# Side-chain replacements in a minibinder against a DUF4304 protein

The target was a DUF4304 domain-containing protein from Prevotellaceae.

Target sequence: MDRKKIAVRVIKEELSGFGFSQNGKEWFLGSDEVVFVLALQKSSFDDCLYFNVGIYIYSLSMITRTPKERECHIRTRLEDLFVHQIGRTPPNLYYTDTDEDFEKSLRILLKQFLCPLLSPLTNISGLKELYRNNVFSKSLISREAREIISNLS

Starting binder sequence: DDDDDDSPASRSRRRLKKLINPILNPLDDIAFDVVRNDDIDEKIVEIILRIIRSILDALEEIVDILDDDDDDDDDDDDD

Computed backbone of the complex, before any changes:
Amino acid sequence: MDRKKIAVRVIKEELSGFGFSQNGKEWFLGSDEVVFVLALQKSSFDDCLYFNVGIYIYSLSMITRTPKERECHIRTRLEDLFVHQIGRTPPNLYYTDTDEDFEKSLRILLKQFLCPLLSPLTNISGLKELYRNNVFSKSLISREAREIISNLS
Amino acid sequence: DDDDDDSPASRSRRRLKKLINPILNPLDDIAFDVVRNDDIDEKIVEIILRIIRSILDALEEIVDILDDDDDDDDDDDDD
């Protein structure tokens, strides 16, 4: 079974209740301030499937279409959003022996780790709190985005 | 489409896009690997990420100029 096809199905099933829209291999959840993007990427080095997260901040650059993950001002591997959580270990998707284990691990990662963060990930006030808590310590953050989300006010 | 005006310019634009698109993912992979690596000097990390970000931004802008919603970007995922 193709793990990309499993991932697409699981993402659709687990995120459908949150109001995500989908375009190809990208899923979007937005507000007036911010669009959260989840995207699938084939790795060039590990022959594995990566889950990328992007956060697009409209006050930095207004666009009328949905942004691509690569265009986002904050970009990160999905699993790196959870490095700050002590006492909770997210499942490792890279070393699952079977497609069934991959599917179970992905459901846990989405339902138990990502979904609780979706509310703060979709507005500026929430992004500031997550930044203060080191959620983005392994993220690619543009200088302009860092200036916005590091501001306590 | 506009008859695929098979001019030298049109062929060059299509060829350039096909050369650029496969470069984007390896650059992303390098950037994510660099930012998560705690053993690399912080100044070196910043320089590498600045270079990669500049390259990605430039390549993505070029692809957007060359591409007007063709589905060539989806050829890798034959569903």

All structures and binding effects described here came from computational prediction, not from laboratory measurement.

## Leu24Ile, Asp28Thr and Arg36Tyr

The predicted effect of these replacements on target engagement was a large reduction relative to the reference, the best design so far and here the starting binder. In the binder's first helix, Leu24 had rested against target Arg70, Asp28 had formed salt bridges with target Arg70 and Arg75, and Arg36 with target Glu79 and Asp80. The candidate had no reliable placement, so no single replacement could be blamed.

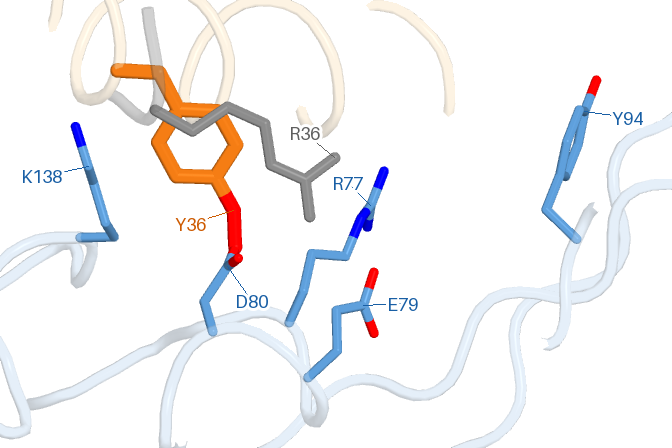
Arg36Tyr near target Arg77, Glu79 and Asp80, with the old side chain gray, the new one orange and target residues blue. Dashes in these pictures mark polar contacts in a single prediction; a bond that most other predictions lack is treated as absent in the text.

## Phe32Leu, Leu56Tyr and Asp79Val

One would expect this variant to bind much more weakly than the reference. Phe32, on the first helix, had lain against target Asn52, Arg75, Thr76, Arg77 and Leu140. Binder Leu56, on the second helix, had only grazed the target, and Asp79 ended the acidic tail. The new pose was uncertain, but leucine plausibly could not replace the ring's broad, flat face.

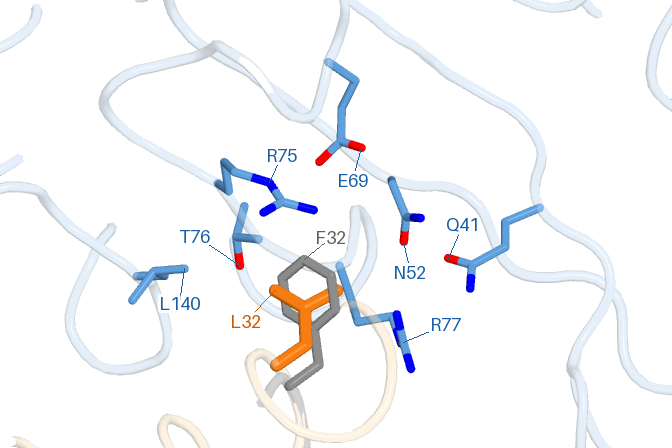
Phe32Leu near target Arg75, Thr76, Arg77 and Leu140.

## Phe32Ala, Val35Ile, Leu49Val and Asp79Glu

With these replacements, the binder was predicted to hold the target far less avidly. Binder Phe32, Val35 and Leu49 had converged from both helices on target Leu140, while Asp79 had no lasting partner. No dependable complex emerged; shrinking positions 32 and 49 together may have hollowed out this hydrophobic cluster.

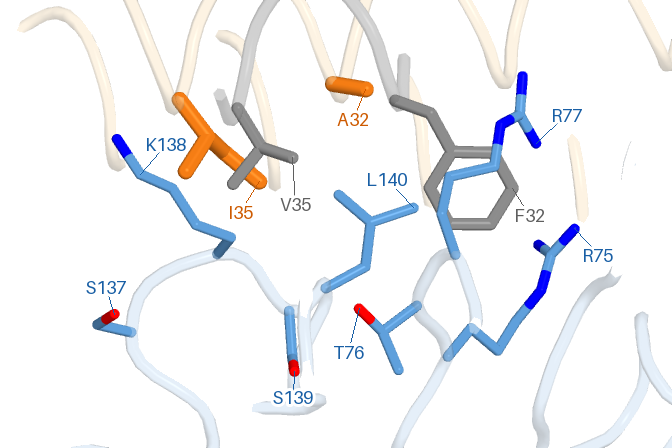
Phe32Ala and Val35Ile near target Arg77, Lys138 and Leu140.

## Val35Met, Arg36Pro, Leu49Val and Leu56Tyr

Modelled target engagement fell sharply for this candidate, and its position on the target was unresolved. Proline removed the charge that binder Arg36 had offered target Glu79 and Asp80, and, lacking a backbone NH, could have distorted the first helix. The other replacements reshaped side chains facing target Leu140 and Arg70, so the cause remained open.

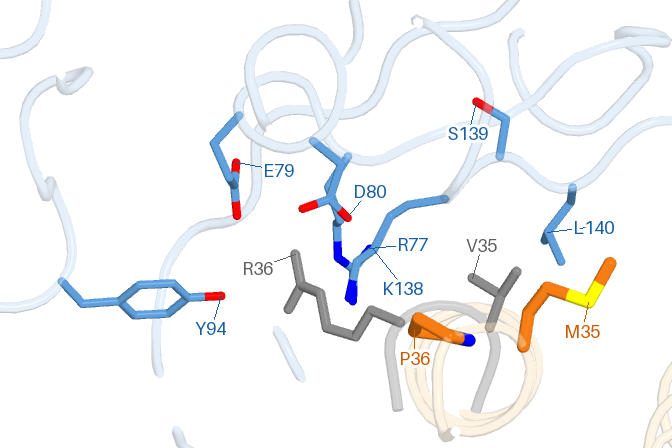
Arg36Pro and Val35Met near target Asp80, Lys138 and Leu140.

## Asp29His, Phe32Trp and Asp33Val

This variant was expected to bind far more weakly than the reference. In the first helix, Asp29 had hydrogen-bonded to target Gln41 and the Ser44 backbone, touched Phe45 and paired with Arg77; binder Asp33 had no steady partner. Without a trustworthy pose, one can only infer that histidine broke this polar network or that tryptophan was too bulky for the Phe32 site.

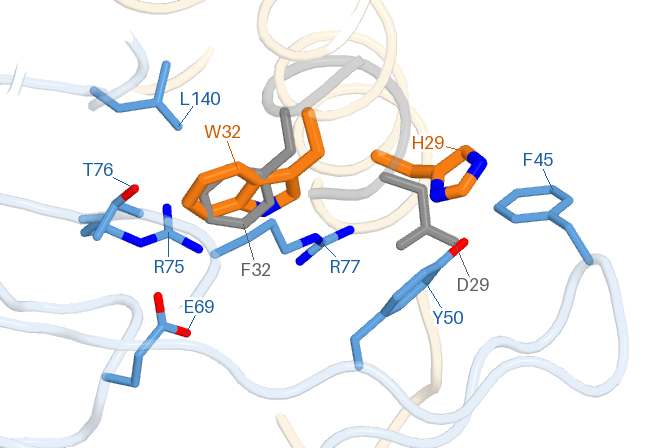
Phe32Trp and Asp29His near target Phe45, Arg77 and Leu140.

## Ala31Ile, Asp33Ser, Asp38Asn and Asp79Gly

With these replacements, the binder was predicted to bind less avidly, and it could not be placed with confidence. Binder Ala31 had sat against target Leu140, where isoleucine may have been crowded. Asparagine also removed the charge through which Asp38, in the loop between the helices, had paired with target Lys138. Binder positions 33 and 79 had made no lasting contact.

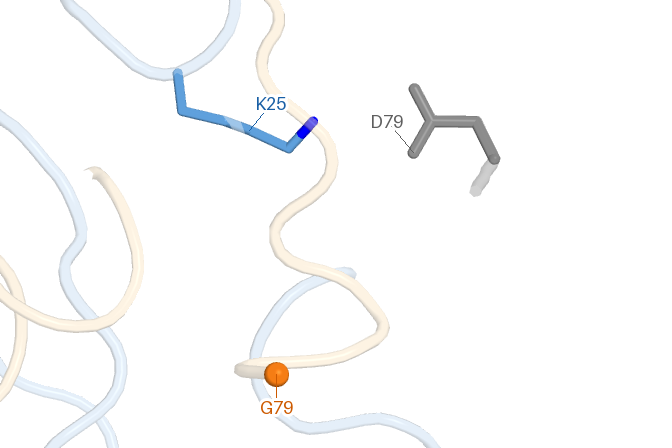
Asp79Gly near target Lys25, with the variant overlaid on the reference pose.

## Asn25Asp, Arg36Tyr and Asp57Leu

Predicted target engagement improved with these replacements. On the first helix, Asp25 turned a hydrogen bond with target Arg70 into a salt bridge and gained a backbone hydrogen bond with Gln41. Tyr36 gave up arginine's salt bridges but hydrogen-bonded to target Asp80 and leaned on Lys138, no longer placing a positive charge beside Arg77. On the second helix, Leu57 met target Glu71, which aspartate had not engaged, and binder Arg53 reached the Glu71 backbone.

Less charge repulsion and more surface contact probably helped, though the shares could not be separated. Arg36Tyr, also in the first candidate, was evidently tolerable in this company. All three were carried forward in the new reference.

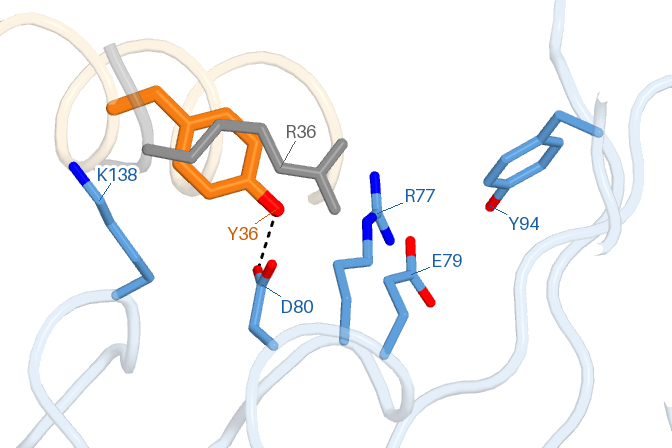
Arg36Tyr near target Arg77, Asp80 and Lys138.

## Asp28Thr, Val35Lys and Arg50Glu

One would expect this variant to bind more tightly than the reference. Binder Thr28 traded aspartate's salt bridges for a hydrogen bond and close contact with target Arg75, removing a negative charge near Glu69. Binder Lys35 kept valine's contacts with target Lys138 and Leu140, although its charge approached Arg146. On the second helix, Glu50 lay against target Arg143 and hydrogen-bonded to its backbone, where arginine had found no stable partner.

An acid plausibly suited that basic patch better. The gain came despite the loss of the Asp25 backbone bond and the Asp38 salt bridge, and all three replacements entered the reference. With Asp28Thr now also accepted, suspicion for the first candidate shifted toward Leu24Ile, though the surrounding sequence differed.

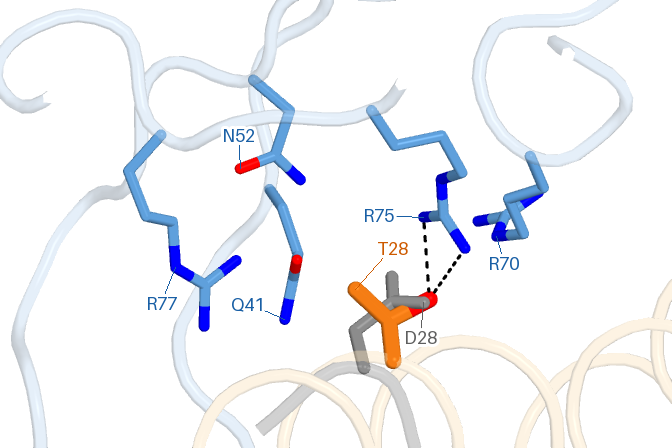
Asp28Thr near target Gln41, Arg70 and Arg75.

## Phe32Leu, Tyr36Lys and Glu60Asp

With these replacements, the binder was predicted to bind much less avidly, and no credible pose was found. The first helix lost both aromatic rings, including the tyrosine that had bonded to target Asp80. On the second helix, Glu60 had bridged target Lys68 and Arg70, and aspartate offered the same charge with less reach. Any of these might have mattered.

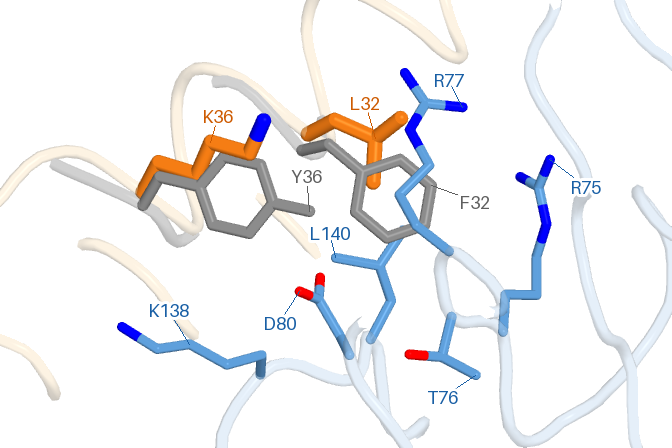
Phe32Leu and Tyr36Lys near target Arg77, Asp80 and Leu140, overlaid on the reference pose.

## Arg53Gln, Glu60Lys and Asp78Ile

The computed effect on target engagement was a steep decline. Arg53, on the second helix, had hydrogen-bonded to the backbone of target Cys72 and lain along His73 and Ser142; tail residue Asp78 had no steady contact. The placement was unreliable, but glutamine may have been too short, and binder Lys60 would be expected to repel target Lys68 and Arg70.

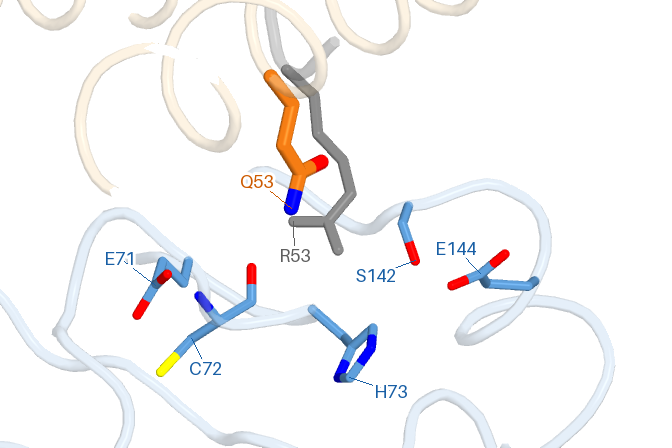
Arg53Gln near target Cys72, His73 and Ser142, overlaid on the reference pose.

## Lys35Leu, Glu60Trp and Asp64Tyr

This variant was expected to bind much more weakly than the reference. Binder Leu35 added contact with target Ser139. On the second helix, Trp60 spread across target Lys68, Arg70 and Glu71, hydrogen-bonding to the last, while Tyr64 hydrogen-bonded to target Arg65. However, the salt bridges from both former acids vanished, and binder Arg53 left target His73. Aromatic contact apparently did not compensate for charge pairing on these basic loops and their surroundings.

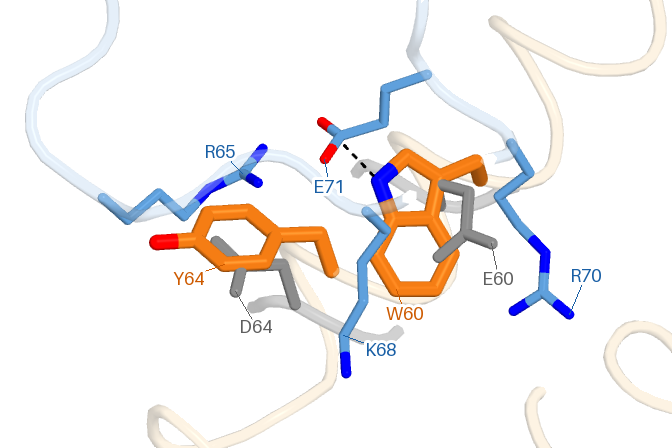
Glu60Trp and Asp64Tyr near target Arg65, Lys68, Arg70 and Glu71.

## Asp29Ala, Glu50Arg and Arg53Met

With these replacements, the modelled binder held the target far less avidly and had no well-defined pose. Alanine could not sustain the bonds of binder Asp29 to target Gln41, Ser44 and Arg77. Binder position 50 again put a positive charge near target Arg143, and methionine could not donate the hydrogen bond Arg53 had made to the target backbone. Losses on both helices may have compounded.

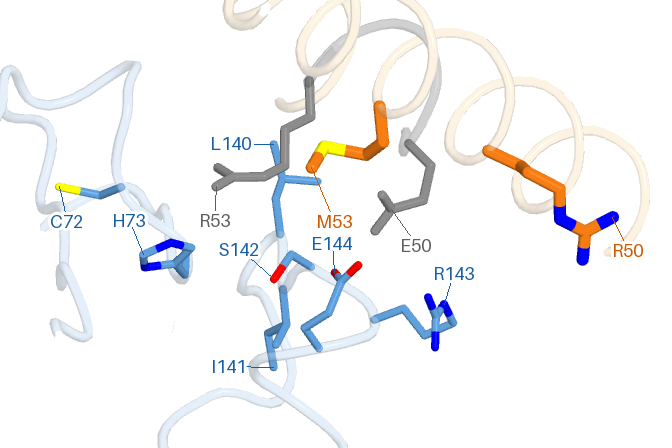
Arg53Met and Glu50Arg near target Cys72, His73, Ser142 and Arg143.

## Ala31Leu, Glu60Ala and Asp75Glu

Predicted target engagement dropped greatly, leaving the binding arrangement uncertain. Binder Ala60 had no charge to offer target Lys68 and Arg70, and Leu31 may have crowded target Leu140. Tail residue Asp75 had only brushed target Lys25, making its conservative replacement a less likely cause.

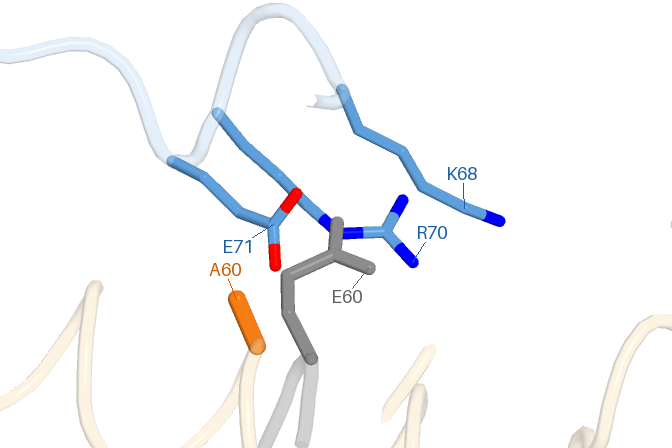
Glu60Ala near target Lys68, Arg70 and Glu71.

## Phe32Ala, Leu57Phe and Asp78Ser

One would expect this variant to bind far more weakly than the reference. No convincing complex was modelled. Stripping the ring from binder position 32 probably left a gap over target Arg75, Thr76 and Arg77, although the larger Phe57 might also have fitted poorly against target Glu71. Binder position 78 had no contact to lose.

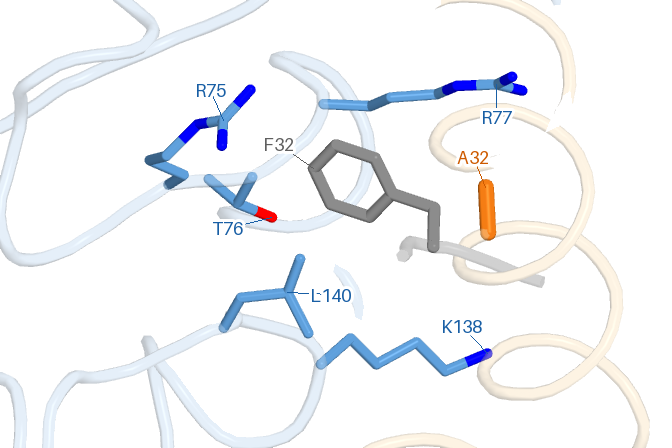
Phe32Ala near target Arg75, Thr76, Arg77 and Leu140.

## Leu16Ile, Leu49Ile, Leu56Ile and Asp74Glu

With these replacements, the binder was predicted to bind more avidly. On the second helix, Ile49 preserved the contact with target Leu140, and Ile56 settled against target Arg70, which leucine had only skimmed. Binder Glu46 gained a salt bridge to target Arg146, and Glu50 reached target Ser142. Ile16, on the first helix, and Glu74, in the tail, had no steady target contact before or after.

Isoleucine has leucine's size but branches nearer the backbone, which may have seated the second helix better. All four replacements were carried into the reference.

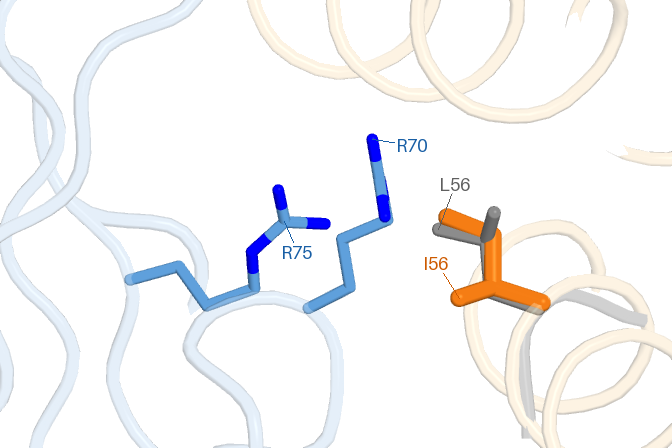
Leu56Ile near target Arg70 and Arg75.

## Lys35Ile, Glu60Asp and Asp79Glu

Computed target engagement was reduced relative to the reference. Binder Ile35 still touched target Lys138 and Leu140, and Glu79 remained unengaged in the tail. Binder Asp60 kept its salt bridges, but a nearby like charge replaced the former snug contact with target Glu71. Binder Asp25 and Glu46 lost their pairings with target Arg70 and Arg146, suggesting that small changes had disturbed distant parts of the interface.

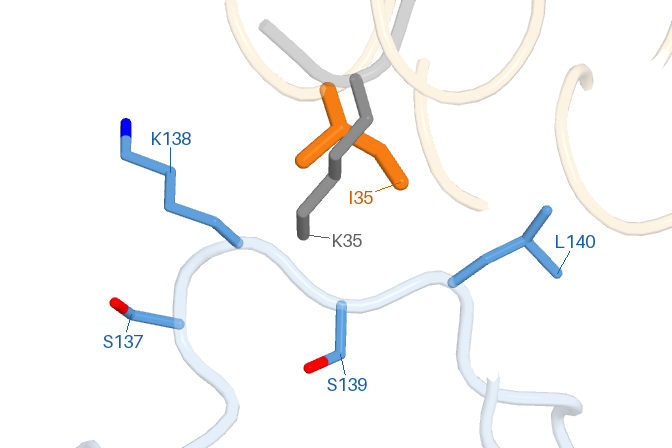
Lys35Ile near target Lys138, Ser139 and Leu140.

## Phe32Leu, Glu60Asp and Asp76Tyr

This variant was expected to bind much more weakly than the reference. Binder Leu32 still reached target Arg77 and Leu140, but no longer Arg75 or Thr76. Binder Asp60 retained its salt bridges while losing contact with target Glu71, and Tyr76 found no partner from the tail. Binder Asp25 also lost target Arg70, and Asp29 its bonds to target Ser44. The larger decline than in the previous candidate, which shared Glu60Asp, pointed toward the missing ring without isolating it.

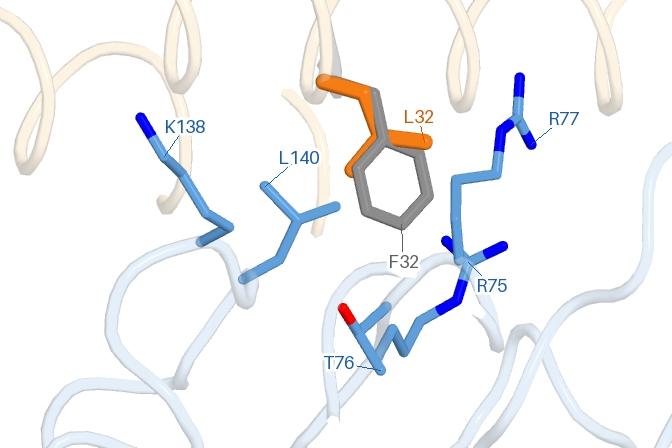
Phe32Leu near target Arg75, Thr76, Arg77 and Leu140.

## Ala31Leu, Phe32Leu and Asp77Tyr

With these replacements, the binder was predicted to bind far less avidly, and its pose was unsettled. Binder positions 31 and 32 had both faced target Leu140, whereas tail residue Asp77 no longer had a steady partner. A pair of leucines apparently could not reproduce the fit of a small methyl group beside a flat ring.

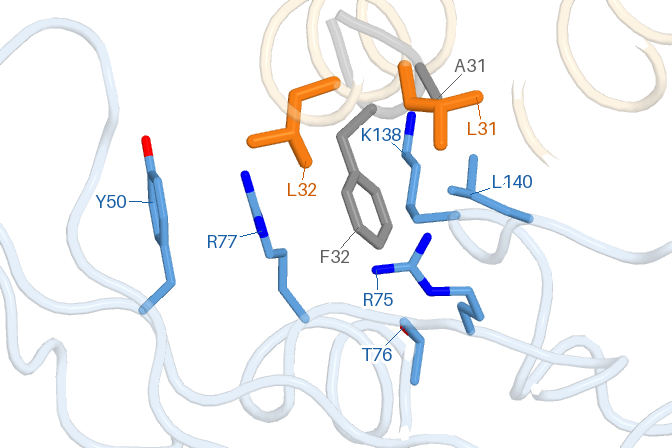
Phe32Leu and Ala31Leu near target Arg75, Arg77 and Leu140, overlaid on the reference pose.

## The final design and what the target wants

The best design was the candidate that added Leu16Ile, Leu49Ile, Leu56Ile and Asp74Glu. It also retained Asn25Asp, Arg36Tyr, Asp57Leu, Asp28Thr, Val35Lys and Arg50Glu. Its interface was modelled with confidence, and it was predicted to bind far better than the starting design.

Final binder sequence: DDDDDDSPASRSRRRIKKLINPILDPLTDIAFDVKYNDDIDEKIVEIIIEIIRSIILALEEIVDILDDDDDDDEDDDDD

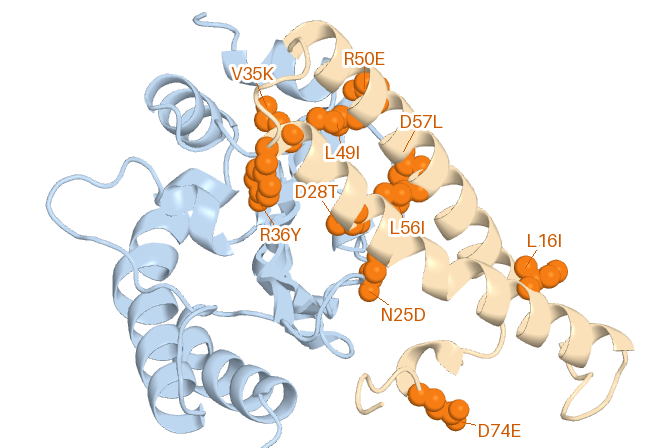
The final complex, with the target pale blue, the binder pale orange and side chains that differ from the start as orange spheres.

The predictions favored a hydrophobic center: binder Phe32 across target Arg75, Thr76, Arg77 and Leu140, with a small Ala31, Ile49 and the chain of Lys35 also meeting Leu140. Binder Leu24, Ile56 and Leu57 supplied aliphatic contact with target Arg70 and Glu71.

Around that center, they favored acids facing the target's basic residues: binder Asp25 and Glu60 at Arg70, Glu60 also at Lys68, Asp29 at Arg77, Glu46 at Arg146, Glu50 beside Arg143 and Asp64 at Arg65. Hydrogen bonds completed the fit, from binder Thr28 to target Arg75, Tyr36 to Asp80, Asp29 to Gln41 and Ser44, and the long Arg53 to the backbone of Glu71 and Cys72.

The predictions argued against replacing binder Phe32, Asp29, Arg53 or Glu60, enlarging Ala31, or putting proline in the first helix. Every candidate that did so fared worse, even when the change was as mild as Glu60Asp, while the acidic tail offered little lasting contact to build on. Because replacements always came in groups, these preferences remained inferences, best supported at the repeatedly varied positions 32 and 60.